Fitting an antibody to the protease inhibitor Inh

A site that mixes hydrophobic side chains with charges and exposed backbone poses a chemical problem: a binder must cover the greasy surface while replacing the water that polar groups lose on burial. The protease inhibitor Inh from Roseobacteraceae presents such a mixture across its strands and loops. The binder here is an antibody Fv. Every structure, and every gain, loss or tie described, is computed rather than measured.

The target sequence, possibly one domain of the protein: MRNAIALILAASCGTPACAQEQMTPQDFLDLAVNRTLSFTSVGSENLVGVEQFLRHDLSVWADETGRCTYGRIELRGPHLCFLYEDAPDPNNCWIPFMDDGTLLVMSQGSREVQRISDISDKPVICEGAPVS

The starting heavy and light variable domains: VH: DVQLQESGPSLVKPSQTLSLTCSVTGDSKRIFALSWIRKFPGNRLEYMGYVFIETDSDYNPSLKSRISITRDTSKNQYYLDLNSVTTEDTATYYCANESNNYWGQGTLVTVSA VL: DIVLTQSPATLSVTPGNSVSLSCRASQSIGKYLHWYQQKSHESPRLLIKYAKKLQSGIPSRFRGRGRGTRFRLSINSVETEDFGMYFCQQTQDDDYTFGGGTKLEIK

Predicted starting complex, target first:
Amino acid sequence: MRNAIALILAASCGTPACAQEQMTPQDFLDLAVNRTLSFTSVGSENLVGVEQFLRHDLSVWADETGRCTYGRIELRGPHLCFLYEDAPDPNNCWIPFMDDGTLLVMSQGSREVQRISDISDKPVICEGAPVS
Amino acid sequence: DVQLQESGPSLVKPSQTLSLTCSVTGDSKRIFALSWIRKFPGNRLEYMGYVFIETDSDYNPSLKSRISITRDTSKNQYYLDLNSVTTEDTATYYCANESNNYWGQGTLVTVSA
Amino acid sequence: DIVLTQSPATLSVTPGNSVSLSCRASQSIGKYLHWYQQKSHESPRLLIKYAKKLQSGIPSRFRGRGRGTRFRLSINSVETEDFGMYFCQQTQDDDYTFGGGTKLEIK
Repeated sequence: MRNAIALILAASCGTPACAQEQMTPQDFLDLAVNRTLSFTSVGSENLVGVEQFLRHDLSVWADETGRCTYGRIELRGPHLCFLYEDAPDPNNCWIPFMDDGTLLVMSQGSREVQRISDISDKPVICEGAPVS
Repeated sequence: DVQLQESGPSLVKPSQTLSLTCSVTGDSKRIFALSWIRKFPGNRLEYMGYVFIETDSDYNPSLKSRISITRDTSKNQYYLDLNSVTTEDTATYYCANESNNYWGQGTLVTVSA
Repeated sequence: DIVLTQSPATLSVTPGNSVSLSCRASQSIGKYLHWYQQKSHESPRLLIKYAKKLQSGIPSRFRGRGRGTRFRLSINSVETEDFGMYFCQQTQDDDYTFGGGTKLEIK
């Protein structure tokens, strides 16, 4: 279903001025699977990293230096949780949402917000093999 | 570049509702969630709760039965309502996005007969 | 519920000396521990995120360490501007709780 973003905008807010809208983790995954998403810090505008969604439960994360790791993906209520093999953290959980048509995620552990600044069909580029 | 300011009464009687407003000015697009935090006499801090989008509020369990935190996006304002106050609710109240180090100046609220 | 216990409650120090403040969690919180300073008549200020990450504009004499249940904030060569309250906060769950605080005061 291509229109998950459009559905969210139409269903959750009766006007364009109500621009912020929580998105279910499943809807985010349905959009992200088989794609590569770039994450940029809100405020600093620095690239945080790039994540390729291989399956609904598996990803590859490349940080800003190009170092890669595999991530396991789990849904917990309103959260997407990522367990990366190089630095396991069972509480690395994020809430997806929309703001003015832009996809964003907010960290449960710090309320840091990142914007999805690019969506590509190409795999991530790693500066070496993914660390497992 | 983001400014937070609390407003509301400085004196509230026991059993009434304490109602505070947090106004956000400057680059408000950097604020997606807002917390209320209070400091008691004796310098203890208490996290009261936060609001993130209309459907994602979370409250300190000790306050959950009598607290409400809400927002009005069109006014860039956030609200705290604390019901059935007692003298133990006397504190300085802050609105904050503390993890990004945005804090209001705080407002002292005294609960007294 | 996650409880943070800070010790000591009060710490008296002569400027120029170094101190270490303790925060202990009732269960593991991984790296999800943050340190704040609050001076008299000021709003709190974030010093350290994620146990160890010193924030921009904070002097390098502040250092955080720890993981899991035991955390420390060190201040090398305390300056007169450092006196005040220090709080730890956990964010491992959605109930972002604070420790009871440590008052740093002149000896």

Numbering is sequential along each chain. Antibody residues are labelled heavy or light, and unlabelled residues belong to the target. Each step makes several swaps in the template, the best design so far.

Step 1 changes heavy alanine 33 to serine, light aspartate 93 to threonine and light tyrosine 96 to threonine. Predicted affinity decreases. Light Tyr96, in CDR-L3, hydrogen-bonds to the backbone of Gln108 and Ser110 and lies against Arg111. Threonine only grazes Arg111, so its shorter reach is a likely cause.

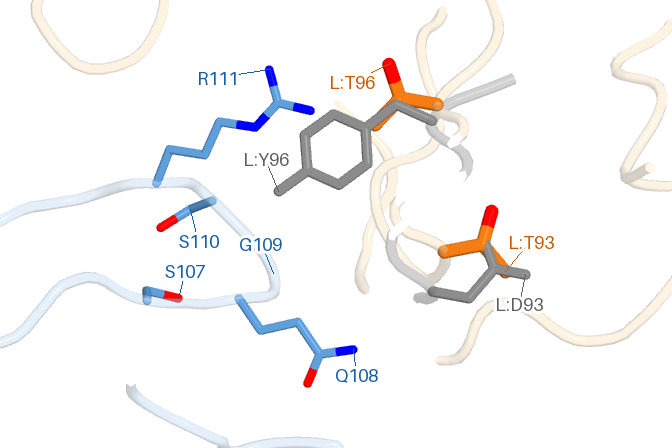
Light tyrosine 96 and aspartate 93 to threonine near Gln108 and Arg111, with old side chains gray, new ones orange and target residues blue. In every panel, a dashed line is a polar contact in that particular model; some don't hold up in repeat predictions, and the text doesn't count them.

Step 2 swaps heavy asparagine 100 to tyrosine and light tyrosine 32 to methionine, and ranks lower. Heavy position 100 stays marginal. In CDR-L1, methionine touches Ser110 but gives up the tyrosine's hydrogen bonds to Asp89 and the Asn91 backbone, suggesting that this target loop prefers a polar partner.

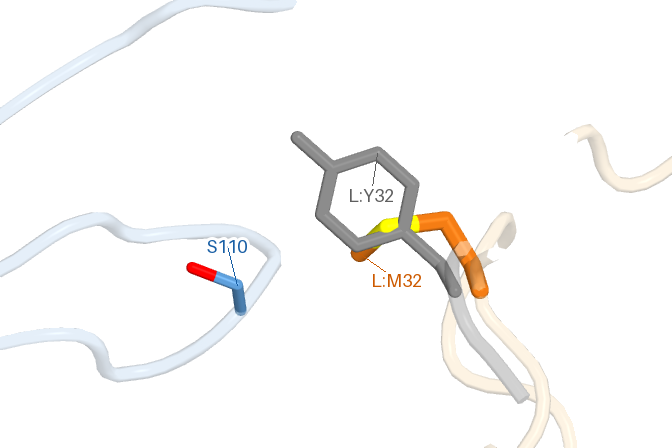
Light tyrosine 32 to methionine beside Ser110, with the old binder laid onto the new pose.

Step 3 changes heavy phenylalanine 32 to lysine, heavy serine 35 to arginine, heavy phenylalanine 52 to tryptophan and heavy isoleucine 53 to tyrosine. The predicted loss is large. In the template, both phenylalanines and the isoleucine gather around Phe97. Added charge and bulk may disrupt this hydrophobic cluster, but the variant cannot be placed reliably enough to tell.

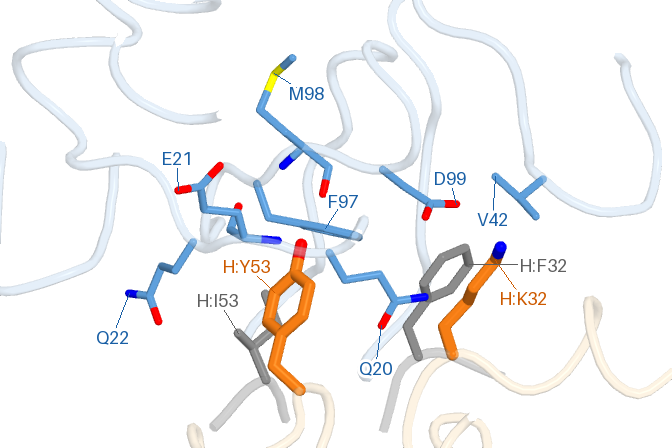
Heavy phenylalanine 32 to lysine and isoleucine 53 to tyrosine, overlaid on the earlier pose near Gln20 and Phe97.

Step 4 takes heavy arginine 30 to tyrosine, heavy isoleucine 53 to leucine and heavy aspartate 56 to tyrosine. Predicted affinity increases, and this becomes the template. Where the charged residues scarcely reach the target, heavy Tyr30 now rests on Val42 and heavy Tyr56 on Pro78 and His79. Leucine preserves contact with Phe97. The rings plausibly help by extending the buried surface.

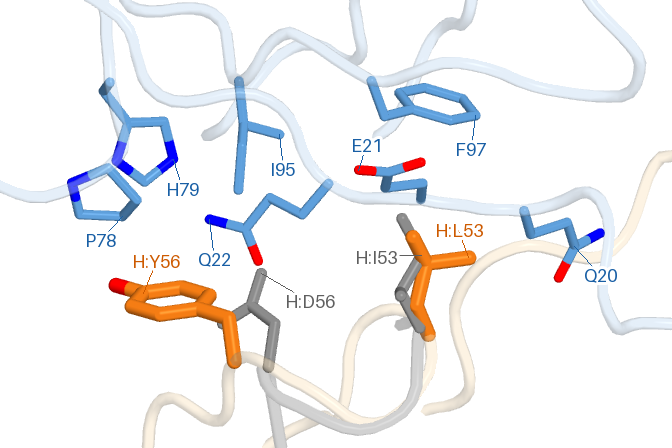
Heavy isoleucine 53 to leucine and aspartate 56 to tyrosine, with Pro78, His79 and Phe97.

Step 5 swaps heavy serine 35 to asparagine, light aspartate 94 to isoleucine and light tyrosine 96 to phenylalanine, for a predicted loss. The serine's hydrogen bond to Arg111 disappears. Phenylalanine still covers Arg111 but lacks the hydroxyl that bonds to the Gln108 backbone. Either missing bond could contribute.

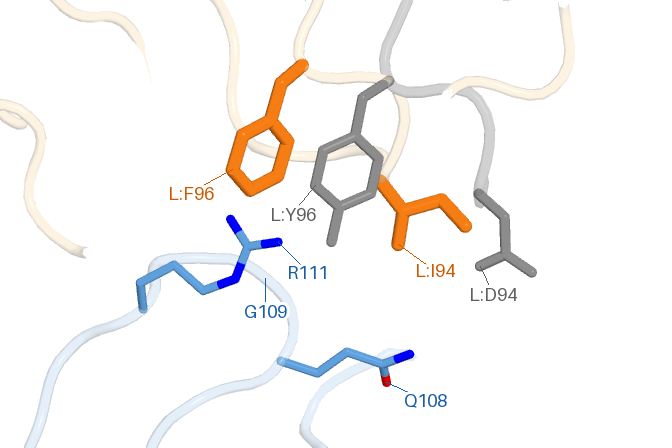
Light tyrosine 96 to phenylalanine and aspartate 94 to isoleucine, with Gln108, Gly109 and Arg111.

Step 6 changes heavy phenylalanine 52 to tyrosine, heavy tyrosine 56 to glutamine, light threonine 91 to histidine and light tyrosine 96 to serine. It ranks far lower. Heavy position 52 keeps Met106 but loses Gln22, Ile95 and Phe97, while the new glutamine and serine make no lasting contact. The histidine's bond to the Gly109 backbone apparently cannot offset so much lost aromatic packing.

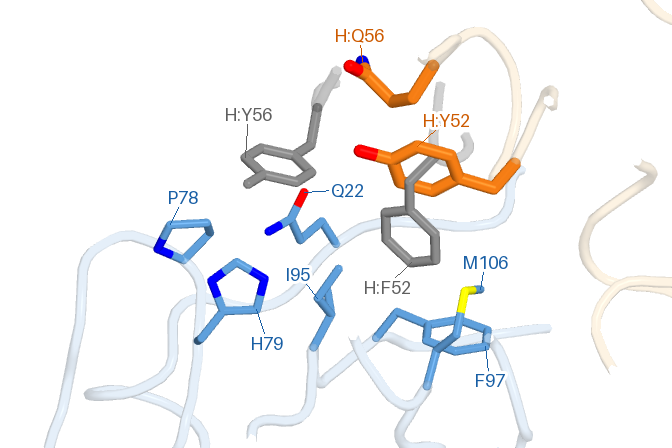
Heavy phenylalanine 52 to tyrosine and tyrosine 56 to glutamine, with His79, Ile95, Phe97 and Met106.

Step 7, heavy phenylalanine 32 to tyrosine with light threonine 91 to valine, brings a predicted gain, and both swaps are kept. Heavy Tyr32, in CDR-H1, retains the ring's contacts with Phe97 and Val113 and adds a hydrogen bond to Asp99. Tyrosine seems well suited to this boundary between hydrophobic and charged surface. Valine settles more firmly against Gly109 and may share the credit.

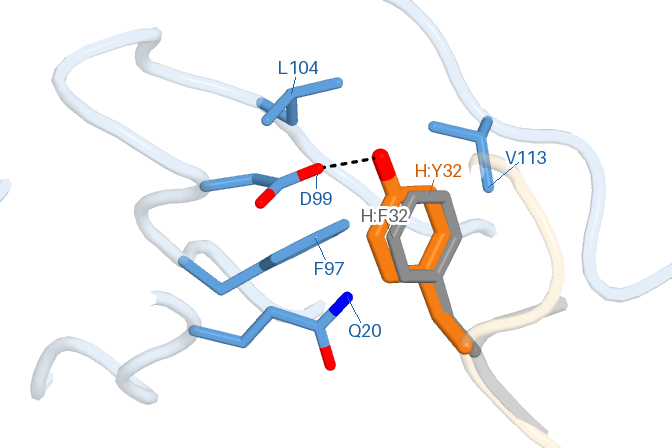
Heavy phenylalanine 32 to tyrosine, with Phe97, Asp99 and Val113.

Step 8 swaps light glutamine 92 to tyrosine and light tyrosine 96 to serine. Predicted affinity is about unchanged, so the template stays. Light Tyr92 adds a bond from its backbone to Asn91, whereas serine abandons Gln108, Gly109 and Arg111. A benefit and a cost may be cancelling.

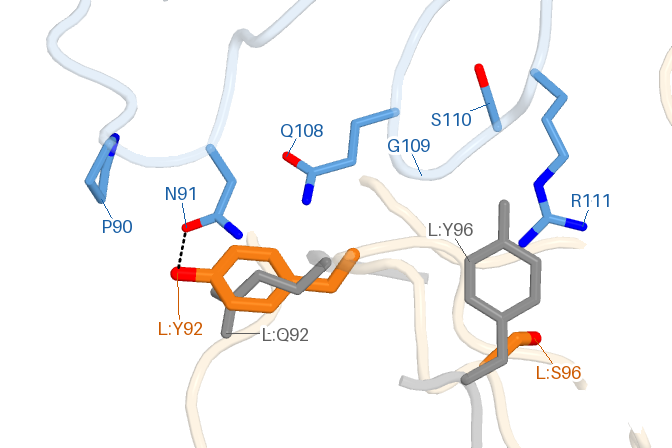
Light glutamine 92 to tyrosine and tyrosine 96 to serine, with Asn91, Gln108 and Arg111.

Step 9 changes heavy threonine 55 to aspartate, light lysine 53 to threonine and light aspartate 94 to glutamate, and ranks lower. Heavy position 55 loses its hydrogen bond to Gln22. Glutamate keeps the charge of light Asp94 but not its salt bridge to Arg111. Light position 53 has no steady contact in either form, making the other swaps likelier causes.

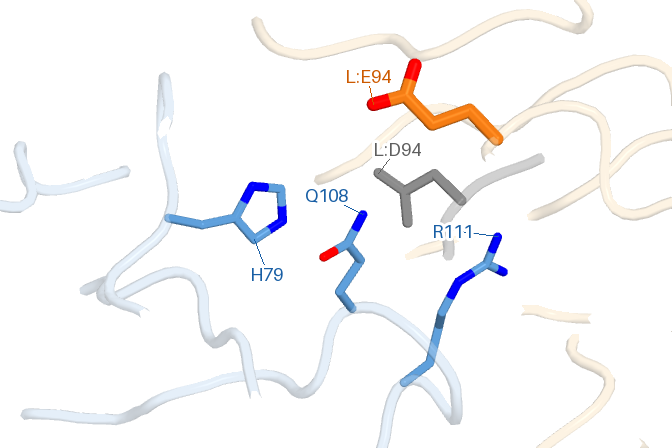
Light aspartate 94 to glutamate, with His79, Gln108 and Arg111.

Step 10 takes heavy tyrosine 30 to lysine, heavy tyrosine 32 to threonine and light tyrosine 32 to arginine. Predicted affinity decreases sharply. Lysine leaves Val42, and threonine holds only Phe97, losing the bond to Asp99. New salt bridges, including light Arg32 to Asp89, appear to be poor compensation for the missing rings.

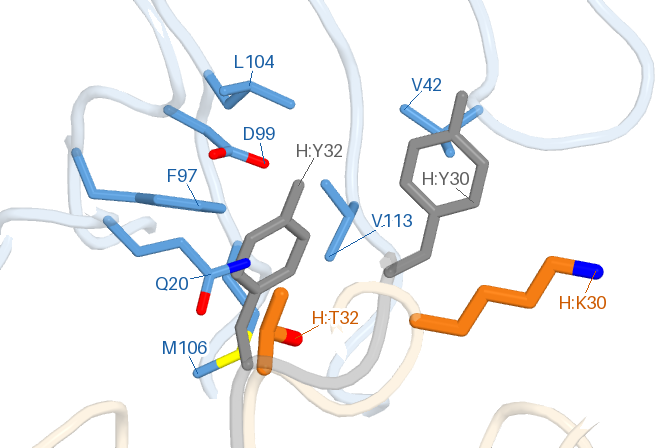
Heavy tyrosine 32 to threonine and tyrosine 30 to lysine, with Val42, Phe97 and Asp99.

Step 11 swaps heavy phenylalanine 52 to tyrosine, light tyrosine 32 to leucine and light aspartate 94 to histidine, with a large predicted loss. The old residues supply packing around Phe97, a hydrogen bond to Asp89 and a salt bridge to Arg111, respectively. The variant's pose is too uncertain to show which disturbance matters.

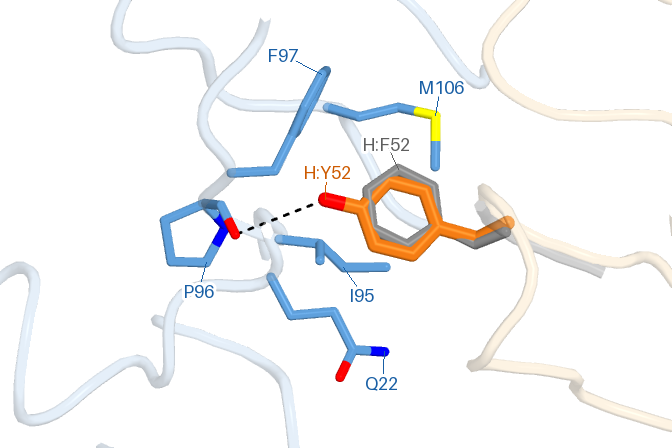
Heavy phenylalanine 52 to tyrosine, with Ile95, Phe97 and Met106.

Step 12 changes heavy serine 99 to alanine, light glycine 30 to asparagine and light aspartate 94 to glutamate. It ranks higher and becomes the template. Alanine, in CDR-H3, keeps the contact with Arg111, and asparagine brushes Pro88. Light Glu94 lies against Gln108 while heavy Glu98 takes over the salt bridge to Arg111. These contacts do not clearly explain the gain, and the same glutamate swap accompanies a loss in step 9.

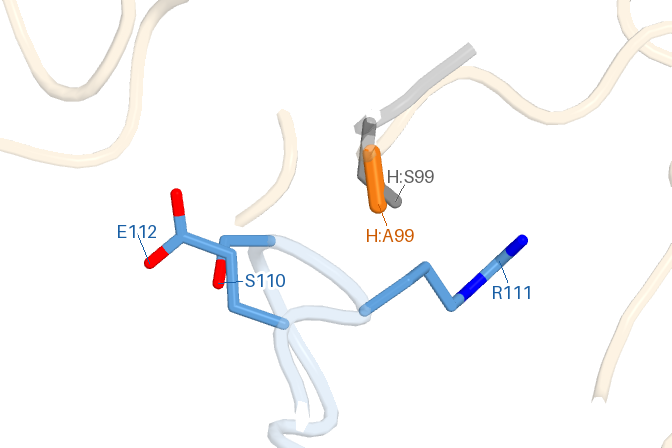
Heavy serine 99 to alanine, with Ser110, Arg111 and Glu112.

Step 13 swaps heavy serine 35 to aspartate, heavy tyrosine 50 to glutamate and light valine 91 to methionine. A large predicted loss follows. Both new acids pair with Arg111, but heavy Glu98 loses its bridge, the tyrosine's packing goes, and methionine only skims Gly109. Crowding carboxylates together probably costs more in repulsion and dehydration than the pairing returns.

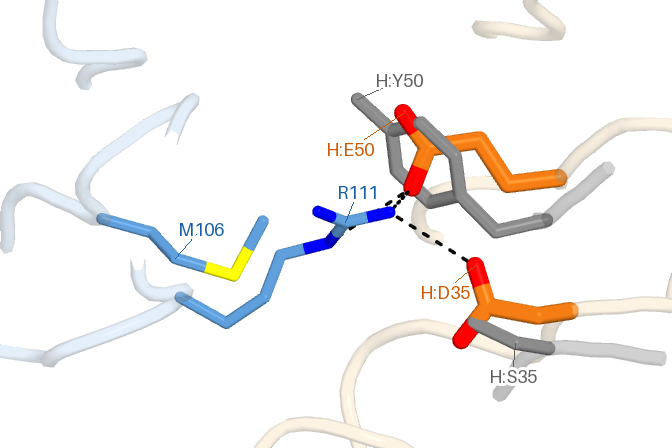
Heavy tyrosine 50 to glutamate and serine 35 to aspartate, with Met106 and Arg111.

Step 14 changes heavy alanine 33 to serine, heavy aspartate 58 to serine, light tyrosine 32 to asparagine and light glutamine 92 to tyrosine. Predicted affinity increases, and all are carried forward. Light Asn32 preserves the hydrogen bond to Asp89 with less bulk, and light Tyr92 lies against Asn91, bonding to it through its own backbone. Nearby, light Asn30 gains a bond to the Pro88 backbone and light His34 meets Ser110. The heavy swaps alter contacts little, so a closer light-chain fit seems the likelier explanation.

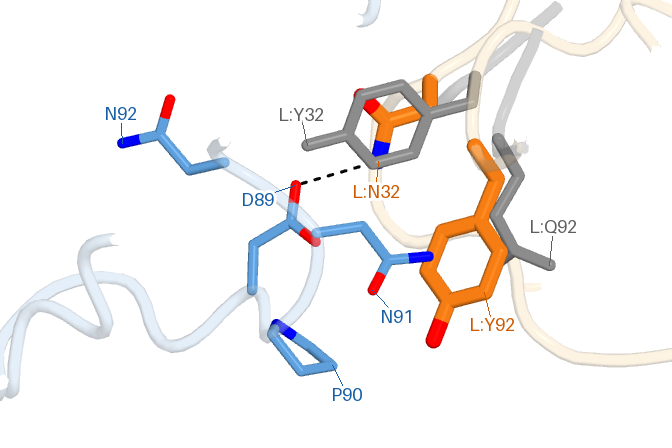
Light glutamine 92 to tyrosine and tyrosine 32 to asparagine, with Asp89, Pro90 and Asn91.

Step 15 takes heavy phenylalanine 52 to tyrosine, heavy tyrosine 56 to leucine and light tyrosine 92 to glutamine, and ranks lower. Glutamine still engages Asn91, but leucine loses Pro78, His79 and Ile95. Heavy Tyr52 again lets go of Gln22 and Phe97, suggesting that a hydroxyl fits poorly here, although the swap is not isolated.

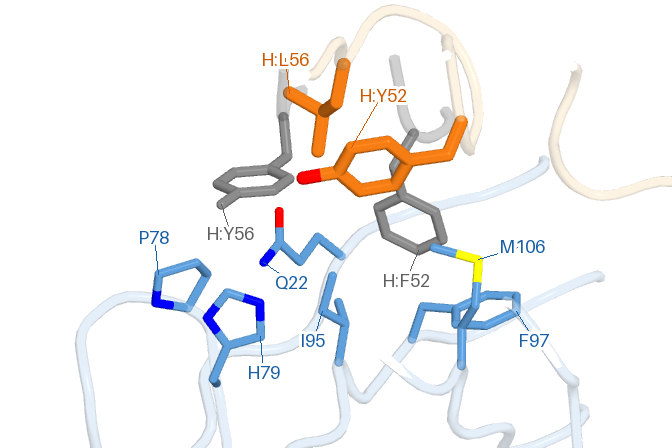
Heavy phenylalanine 52 to tyrosine and tyrosine 56 to leucine, with Gln22, Pro78, His79 and Phe97.

Step 16 swaps light valine 91 to glutamate, light tyrosine 92 to phenylalanine and light glutamate 94 to glycine. Predicted affinity decreases. The ring shifts from Asn91 to Pro90, and glycine has no side chain to reach Gln108. Light Glu91 still touches Gly109 but gains no salt bridge, which may make its charge costly.

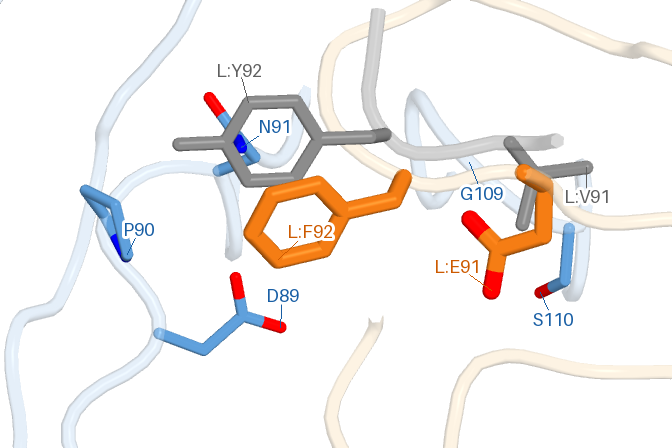
Light tyrosine 92 to phenylalanine and valine 91 to glutamate, with Pro90, Asn91 and Gly109.

Step 17 changes heavy serine 35 to alanine, heavy leucine 53 to phenylalanine and light tyrosine 96 to isoleucine. It ranks far lower. Phenylalanine keeps Phe97 but loses Gln22. Arg111 loses hydrogen bonds from heavy Ser35 and heavy Tyr47, and isoleucine hardly reaches it. Leaving this arginine short of partners is a plausible cause.

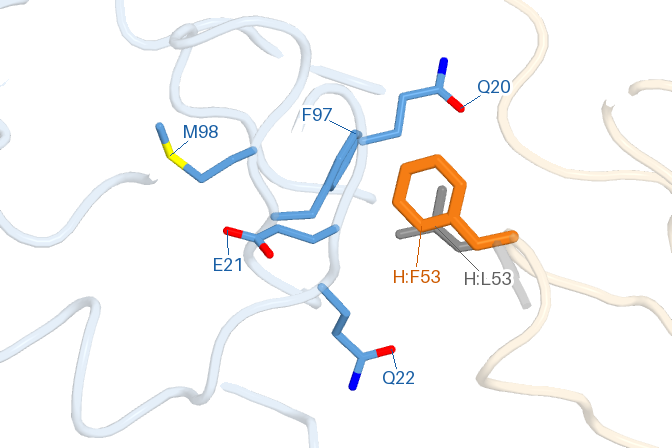
Heavy leucine 53 to phenylalanine, with Gln20, Gln22 and Phe97.

The best design comes from step 14 and ranks far above the start in predicted affinity: VH: DVQLQESGPSLVKPSQTLSLTCSVTGDSKYIYSLSWIRKFPGNRLEYMGYVFLETYSSYNPSLKSRISITRDTSKNQYYLDLNSVTTEDTATYYCANEANNYWGQGTLVTVSA VL: DIVLTQSPATLSVTPGNSVSLSCRASQSINKNLHWYQQKSHESPRLLIKYAKKLQSGIPSRFRGRGRGTRFRLSINSVETEDFGMYFCQQVYDEDYTFGGGTKLEIK

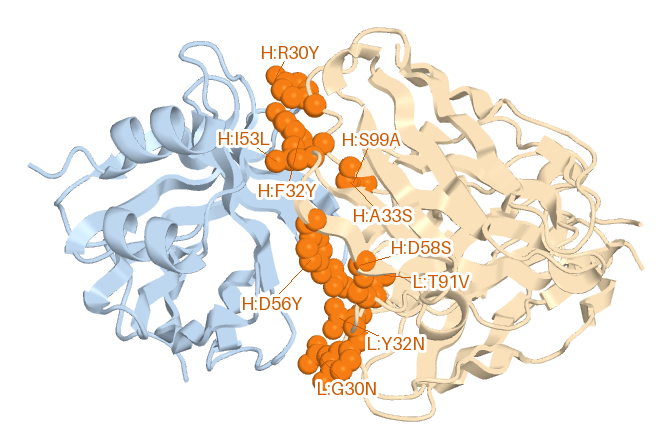
The final complex, with the target pale blue, the binder pale orange and side chains that differ from the start as orange spheres.

On the strand surface around Ile95, Phe97 and Met106, the predictions favor hydrophobic packing from heavy Phe52 and heavy Leu53, with heavy Tyr32 supplying both a ring and a hydrogen bond to Asp99. Heavy Tyr30 and heavy Tyr56 extend the aromatic cover, while heavy Thr55 and heavy Arg71 bond to Gln22 and Gln20, respectively.

Around Arg111 they favor mixed partners: hydroxyls from heavy Ser35 and heavy Tyr47, rings from heavy Tyr50 and light Tyr96, and a carboxylate from heavy Glu98. Along the target loops, they favor small amides at light positions 30 and 32 near Asp89, compact light Val91 at Gly109, light Tyr92 at Asn91 and light Tyr50 at Ser110.

They disfavor crowding acids around Arg111, stripping away its hydroxyl partners, enlarging heavy Phe52, and trading the heavy chain's contacting rings for small or charged side chains. Because the swaps come in groups, each of these preferences remains an inference.